Target, the pectinesterase inhibitor from Corchorus olitorius: MVCTQRYDNALYALNMTAIPAFDEKNYYEAYHAVSIAGHCATTCNDVCNEGGLTMFQQHNNEIYAFTSVVQSLLIKLVPADQL

Starting nanobody, numbered sequentially rather than by an antibody scheme: EVQLQESGGGLVQAGGSLRLSCAASGRTSSILVVGWFRQAPGKEREFVAEIFWNVDITYYADSVKGRFTISRDNAKNTVYLQMNSLKPEDTAVYYCAAKPMGPGGYRYWGQGTQVTVSS

Predicted complex (target, then binder):
Amino acid sequence: MVCTQRYDNALYALNMTAIPAFDEKNYYEAYHAVSIAGHCATTCNDVCNEGGLTMFQQHNNEIYAFTSVVQSLLIKLVPADQL
Amino acid sequence: EVQLQESGGGLVQAGGSLRLSCAASGRTSSILVVGWFRQAPGKEREFVAEIFWNVDITYYADSVKGRFTISRDNAKNTVYLQMNSLKPEDTAVYYCAAKPMGPGGYRYWGQGTQVTVSS
């Protein structure tokens, strides 16, 4: 249950926050939202693994890998004083 | 960089309440999430609760759900942990920590504040 909430929050951050922010050239907000998704995916795996629930592990790993790549590209667009 | 200062720890009777504060300073625009961790003597540090800096998302460890509430005051750059219905098992050093945007984990840590719950 708790892992599902973190997973849903990760997808919301990507689809409903990061993408619109990027389209508006608000790169700080896009980077922030992508960072939320990566964090939630990582911590969801931690919670599920402790409880023996691995059903979301592959999806969370894919989200984390995606967010890591996107972060490496976006960080170059974020004003340095906001990092 | 980010600096964190905890306050509000102390001695309290079982069933009582305490409110911890974590004041952040420095490059606070870089903060993604602030969390509370605790460590009892002879045990590993454990997650208690976390709150995102700019969105109203919170998560709690199962052992504190319904008793602890994490909150944020944006004007003061401060995160609070309201601890109610305290039990002797809550006795620990409580640490505030911050994770910046980007990959990695909690990078910035306060010095810790002692919470002691007597029976």

All structures and outcomes here came from computational prediction, and none was measured in an experiment.

## Round 1

The binder edits Glu50→Leu, Tyr59→Lys and Tyr106→Glu were together expected to weaken binding greatly, so the starting design was kept. The variant could not be placed reliably on the target. Originally, Glu50 in CDR2 had formed a salt bridge with target Arg6 and a hydrogen bond with target His39. Removing that acid while putting lysine near the arginine may have made the charges incompatible.

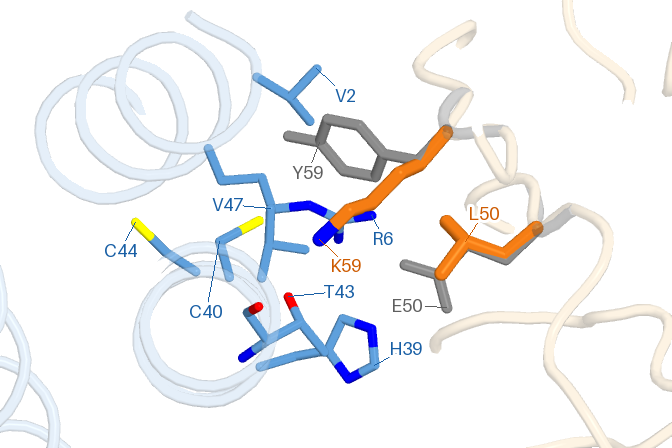
Tyr59→Lys and Glu50→Leu overlaid on the earlier pose near target Arg6, His39 and Cys40, with old side chains gray, new ones orange and target residues blue. Dashes in these pictures mark polar contacts in a single prediction; the text counts only contacts that most of the models share.

## Round 2

For the binder carrying Tyr59→Glu and Gly102→Pro, predicted association was favored over the starting design, and both edits were carried forward. Position 59 in CDR2 traded packing against target Gln5, Arg6 and Cys40, and a hydrogen bond to Asn9, for a salt bridge with Arg6. In CDR3, proline gave up glycine's backbone hydrogen bond to target Ser35, but its neighbors Met101 and Pro103 gained contact there. Charge pairing and a stiffer loop could both have helped.

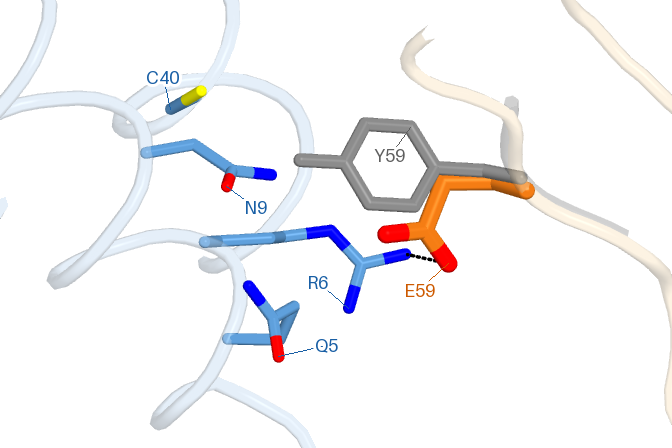
Tyr59→Glu beside target Gln5, Arg6, Asn9 and Cys40.

## Round 3

With Val55→Asp in place, the binder was predicted to underperform the best design so far, and the edit was dropped. Both side chains at this CDR2 position rested against target Ile36, so the likely cost was holding a charge against a hydrophobic surface. Binder Asn54 also lost its hydrogen bond to target His32.

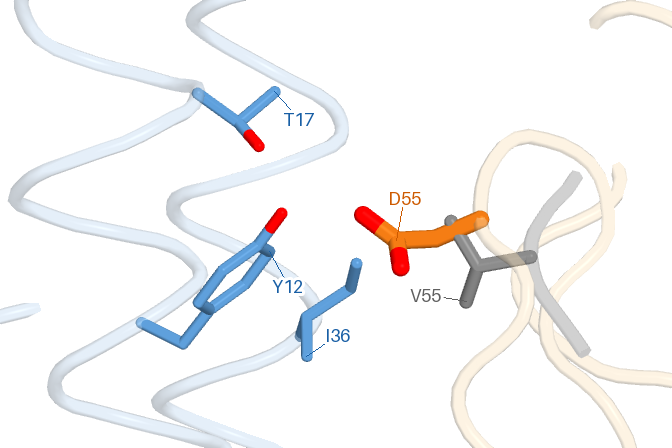
Val55→Asp with target Tyr12, Thr17 and Ile36.

## Round 4

When Ile31→Leu, Glu59→Tyr and Pro102→Gly were introduced, the modelled complex was weaker, and none was kept. The reversions restored the original contacts of binder positions 59 and 102 at the expense of Glu59's salt bridge to target Arg6. Position 31 only grazed target His32 either way, which suggested that undoing round 2 mattered more.

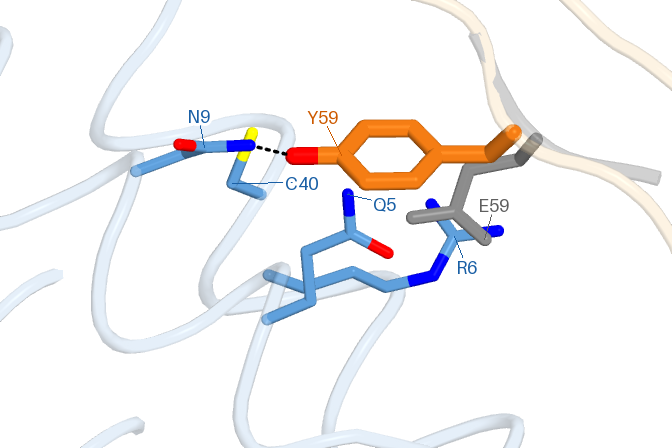
Glu59→Tyr near target Gln5, Arg6, Asn9 and Cys40.

## Round 5

Phe52→Leu was expected to weaken binding sharply, and phenylalanine stayed. Leucine at this CDR2 position still reached target Ile36 and His39, but binder Leu32 lost contact with His39, and binder Asn54 with target His32. The broad aromatic ring probably filled the site and supported nearby residues better than the smaller side chain could.

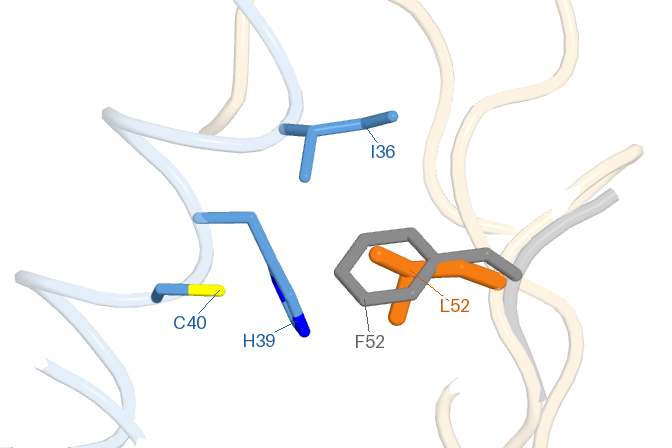
Phe52→Leu facing target Ile36, His39 and Cys40.

## Round 6

For the binder carrying Val33→Thr, computed association was on par with the best design so far, which kept its valine. Both residues at this CDR1 position lay against target His39. Threonine has nearly the same branched shape as valine, which may explain why its hydroxyl was tolerated.

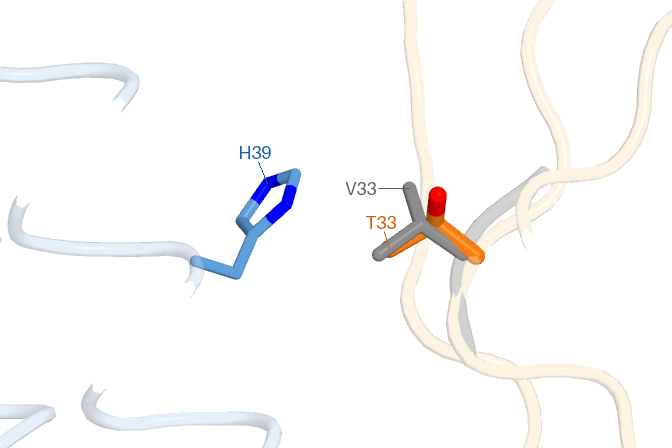
Val33→Thr next to target His39.

## Round 7

With Val33→His, Phe52→Thr and Met101→Tyr in place, the binder fell far below the best design so far in the predictions, and the set was discarded. No dependable bound structure emerged. Previously, Val33 and Phe52 had met target His39, while Met101 had nestled among target Tyr28, Tyr31, His32 and Ser35. Losing the Phe52 ring was a plausible cause given round 5, though the edits could not be separated.

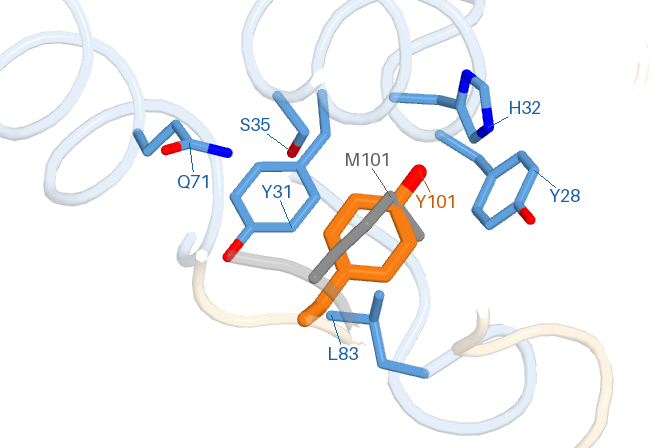
Met101→Tyr overlaid on the earlier pose among target Tyr28, Tyr31, His32 and Ser35.

## Round 8

When Asn54→Leu, Tyr106→Val and Arg107→Lys were introduced, the predicted complex was tighter, and all three were adopted. Asn54 in CDR2 had touched and hydrogen-bonded to target His32. Leucine bonded to that histidine through its backbone and extended the packing to target Tyr28 and Glu29. This wider nonpolar contact seemed the likeliest contributor, since neither CDR3 position engaged the target consistently before or after, but it was not tested alone.

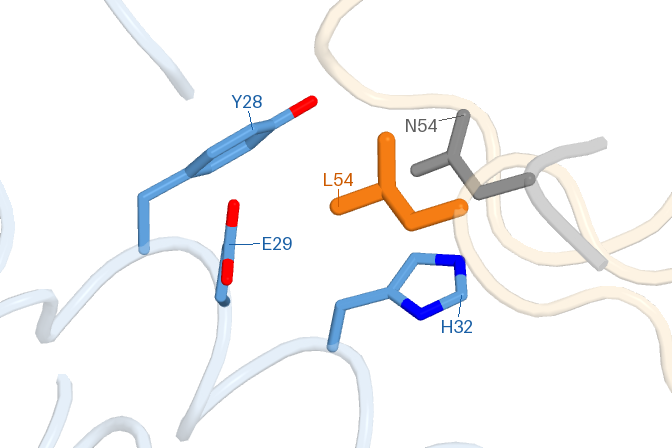
Asn54→Leu with target Tyr28, Glu29 and His32.

## Round 9

Lys99→Leu was expected to improve binding and was carried forward. Lysine in CDR3 had only brushed target His39 and Thr42, and leucine merely brushed His39, so direct contacts explained little. Removing a charge from a partly covered site may have helped. Elsewhere, binder Ser30 gained contact with target Leu83, and binder Pro102 a backbone hydrogen bond to target Tyr31.

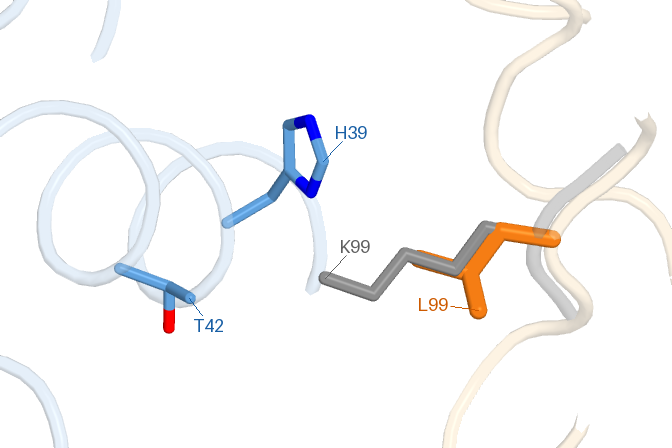
Lys99→Leu near target His39 and Thr42.

## Round 10

For the binder carrying Val33→Leu, predicted association was disfavored relative to the best design so far, so valine remained. Leucine pressed against target His39, which valine by now scarcely reached. However, packing was lost between binder Ser30 and target Leu83, and between binder Glu59 and target Arg6. The longer side chain may have nudged the binder out of position.

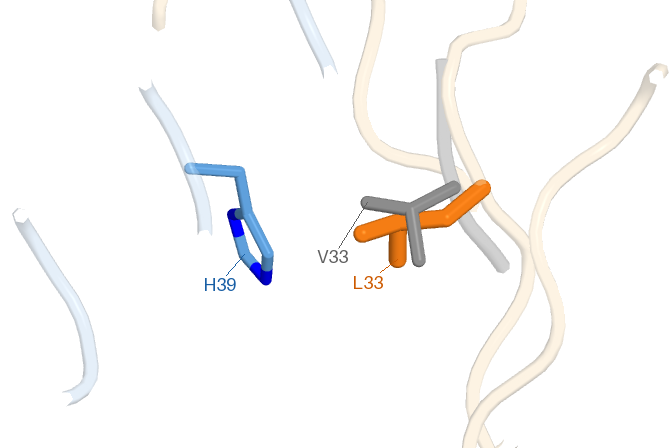
Val33→Leu beside target His39.

## Round 11

With Arg27→Glu and Ser30→Asp in place, the binder was predicted to underperform the best design so far by a wide margin, and neither edit was kept. Arg27 in CDR1 had hydrogen-bonded to the backbone of target Ala80 and Leu83, whereas glutamate found no lasting partner. Position 30 left target Leu83, and binder Ser29 let go of target Gln82. Glutamate cannot donate hydrogen bonds to backbone carbonyls, and both acids may have been repelled near target Asp81.

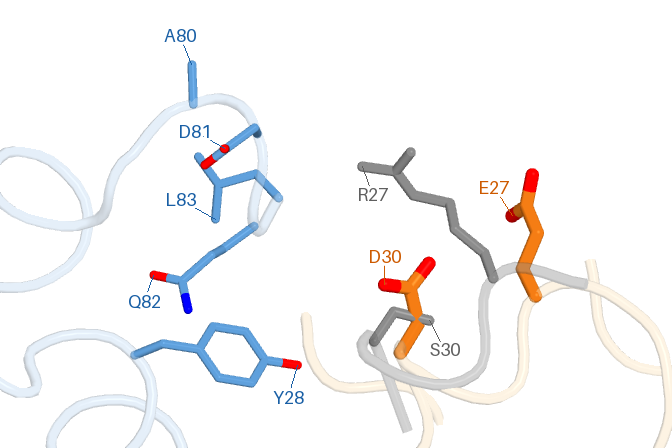
Arg27→Glu and Ser30→Asp with target Tyr28 and Ala80 through Leu83.

## Round 12

When Leu32→Asn was introduced, the modelled complex was much weaker, and the edit was rejected. Leucine in CDR1 had stretched across target His32, Ser35, Ile36 and His39. Asparagine kept the backbone hydrogen bond to His32 and added one to the backbone of Ser35, but its packing shrank to that serine. Binder Glu59 also lost its salt bridge. The new polar bond apparently could not replace hydrophobic coverage of the helix.

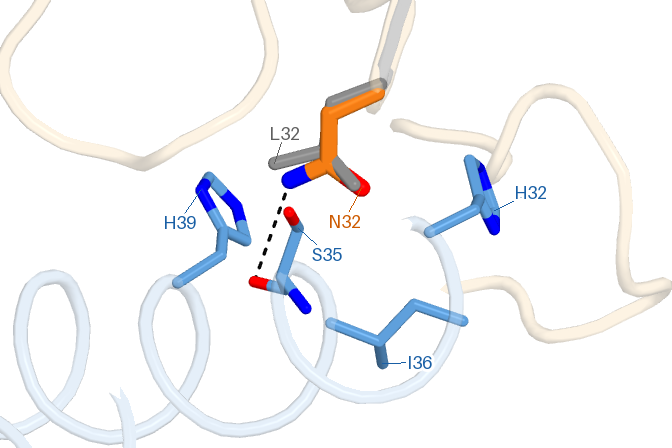
Leu32→Asn against target His32, Ser35, Ile36 and His39.

## Round 13

Glu59→Tyr alone was expected to weaken binding, so glutamate was retained. Tyrosine lay against target Gln5 and Arg6 and hydrogen-bonded to Asn9, but could not form the salt bridge. With position 59 now isolated, the result suggested that pairing with the arginine's charge was worth more than the ring's wider contact.

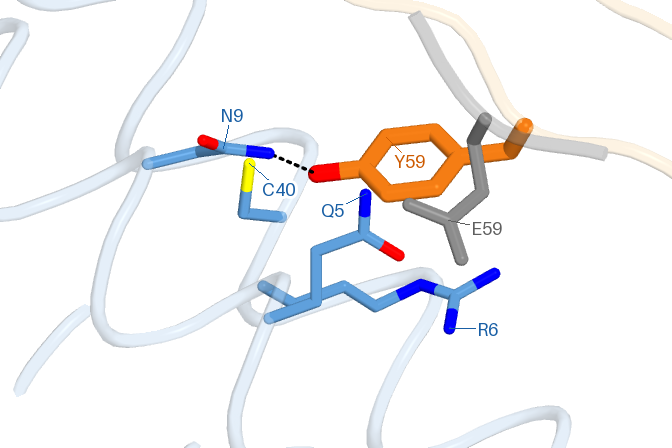
Glu59→Tyr alongside target Gln5, Arg6, Asn9 and Cys40.

## Round 14

For the binder carrying Ser29→Asn, Leu32→Phe and Val33→Phe, computed association was strongly disfavored relative to the best design so far, and all three were dropped. Asn29 kept a backbone hydrogen bond to target Tyr28 but lost serine's packing there and its hold on target Gln82. Phe32 met the same partners as leucine, and Phe33 leaned on target His39. The added bulk may have crowded CDR1, though no single edit could be blamed.

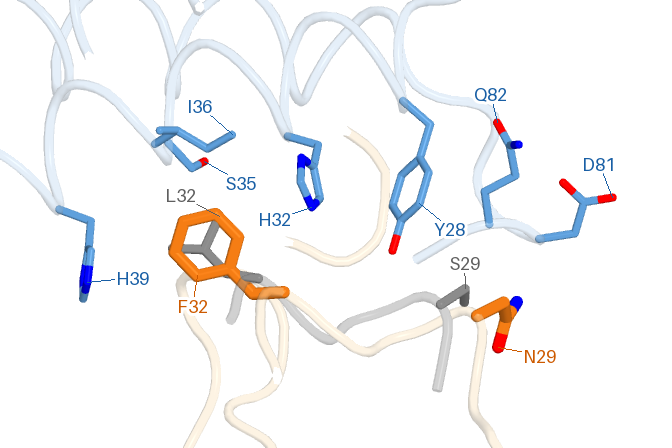
Leu32→Phe and Ser29→Asn with target Tyr28, His32, Ile36, His39 and Gln82.

## Round 15

With Leu54→Ile, Thr58→Asp and Glu59→Ala in place, the binder was predicted to trail far behind the best design so far, which stayed unchanged. Isoleucine still touched target Tyr28 and His32 and added Glu29, while position 58 remained at the fringe of target Asn9. Alanine lost the salt bridge to target Arg6, a likely cost in light of round 13, although the other edits may have contributed.

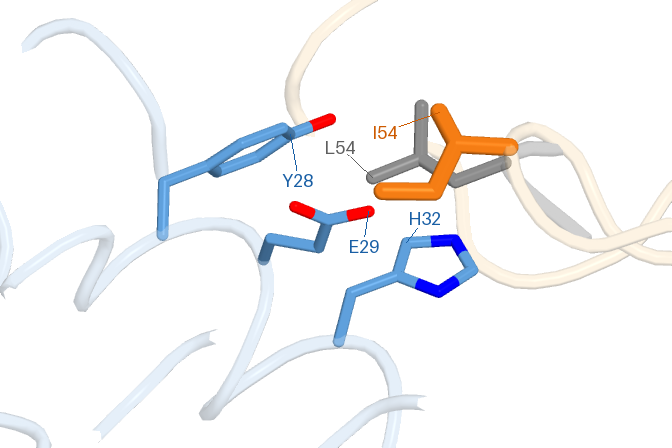
Leu54→Ile near target Tyr28, Glu29 and His32.

## Round 16

When Arg27→Tyr, Leu54→Val and Val55→Ala were introduced, the predicted complex was weaker, and the edits were not adopted. Tyr27 hydrogen-bonded along the target backbone from Ala80 to Leu83, and Val54 still met target Tyr28 and His32. Ala55, however, hardly reached target Ile36, and binder Ser29 and Ser30 lost some packing. These losses may have outweighed the tyrosine's added contacts.

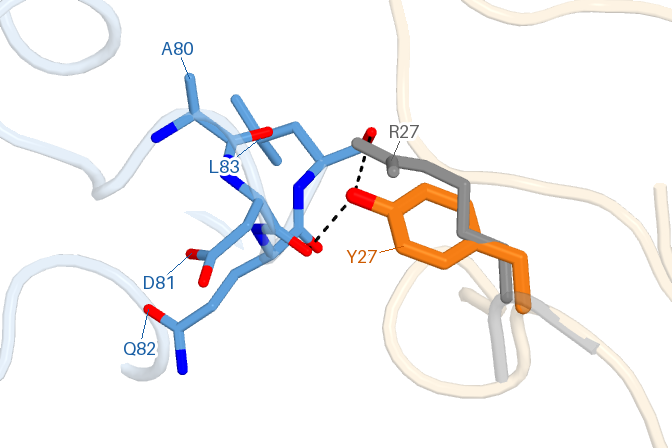
Arg27→Tyr beside target Ala80, Asp81, Gln82 and Leu83.

## Final design and target preferences

The best design overall came from round 9 and was predicted to bind far better than the start. It carried Asn54→Leu, Tyr59→Glu, Lys99→Leu, Gly102→Pro, Tyr106→Val and Arg107→Lys.

Final sequence: EVQLQESGGGLVQAGGSLRLSCAASGRTSSILVVGWFRQAPGKEREFVAEIFWLVDITEYADSVKGRFTISRDNAKNTVYLQMNSLKPEDTAVYYCAALPMPPGGVKYWGQGTQVTVSS

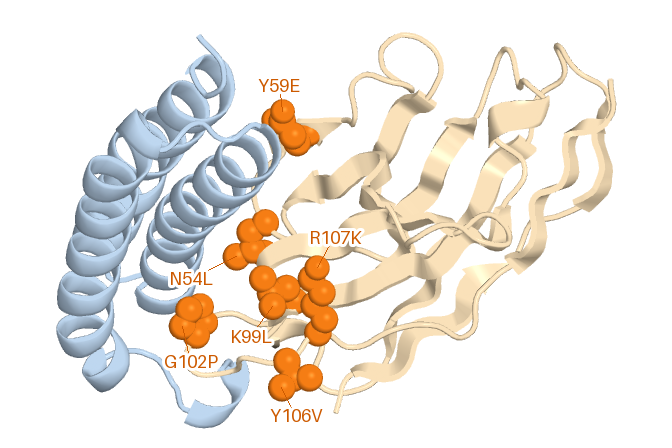
The final complex, with the target pale blue, the binder pale orange and side chains that differ from the start as orange spheres.

The predictions favored hydrophobic coverage of the target's helical face from Tyr28 to His39. On the binder, that meant leucine at 32, an aromatic ring at 52 and valine at 55, accompanied by Leu54 and Met101. Position 33 suited a small branched residue, and position 99 preferred leucine to lysine.

Around this patch, the favored polar contacts were Glu59 with target Arg6, Glu50 with target His39, the Pro102 backbone with target Tyr31, and the hydrogen-bond donors Arg27 and Ser29 with the target's C-terminal backbone. Of these binder residues, only Glu59 was tested alone.

The predictions argued against a polar residue at binder position 32, a smaller one at 52, an acid at 55, extra bulk at 33 and loss of the acid at 59. They also disfavored placing acids at 27 and 30 together.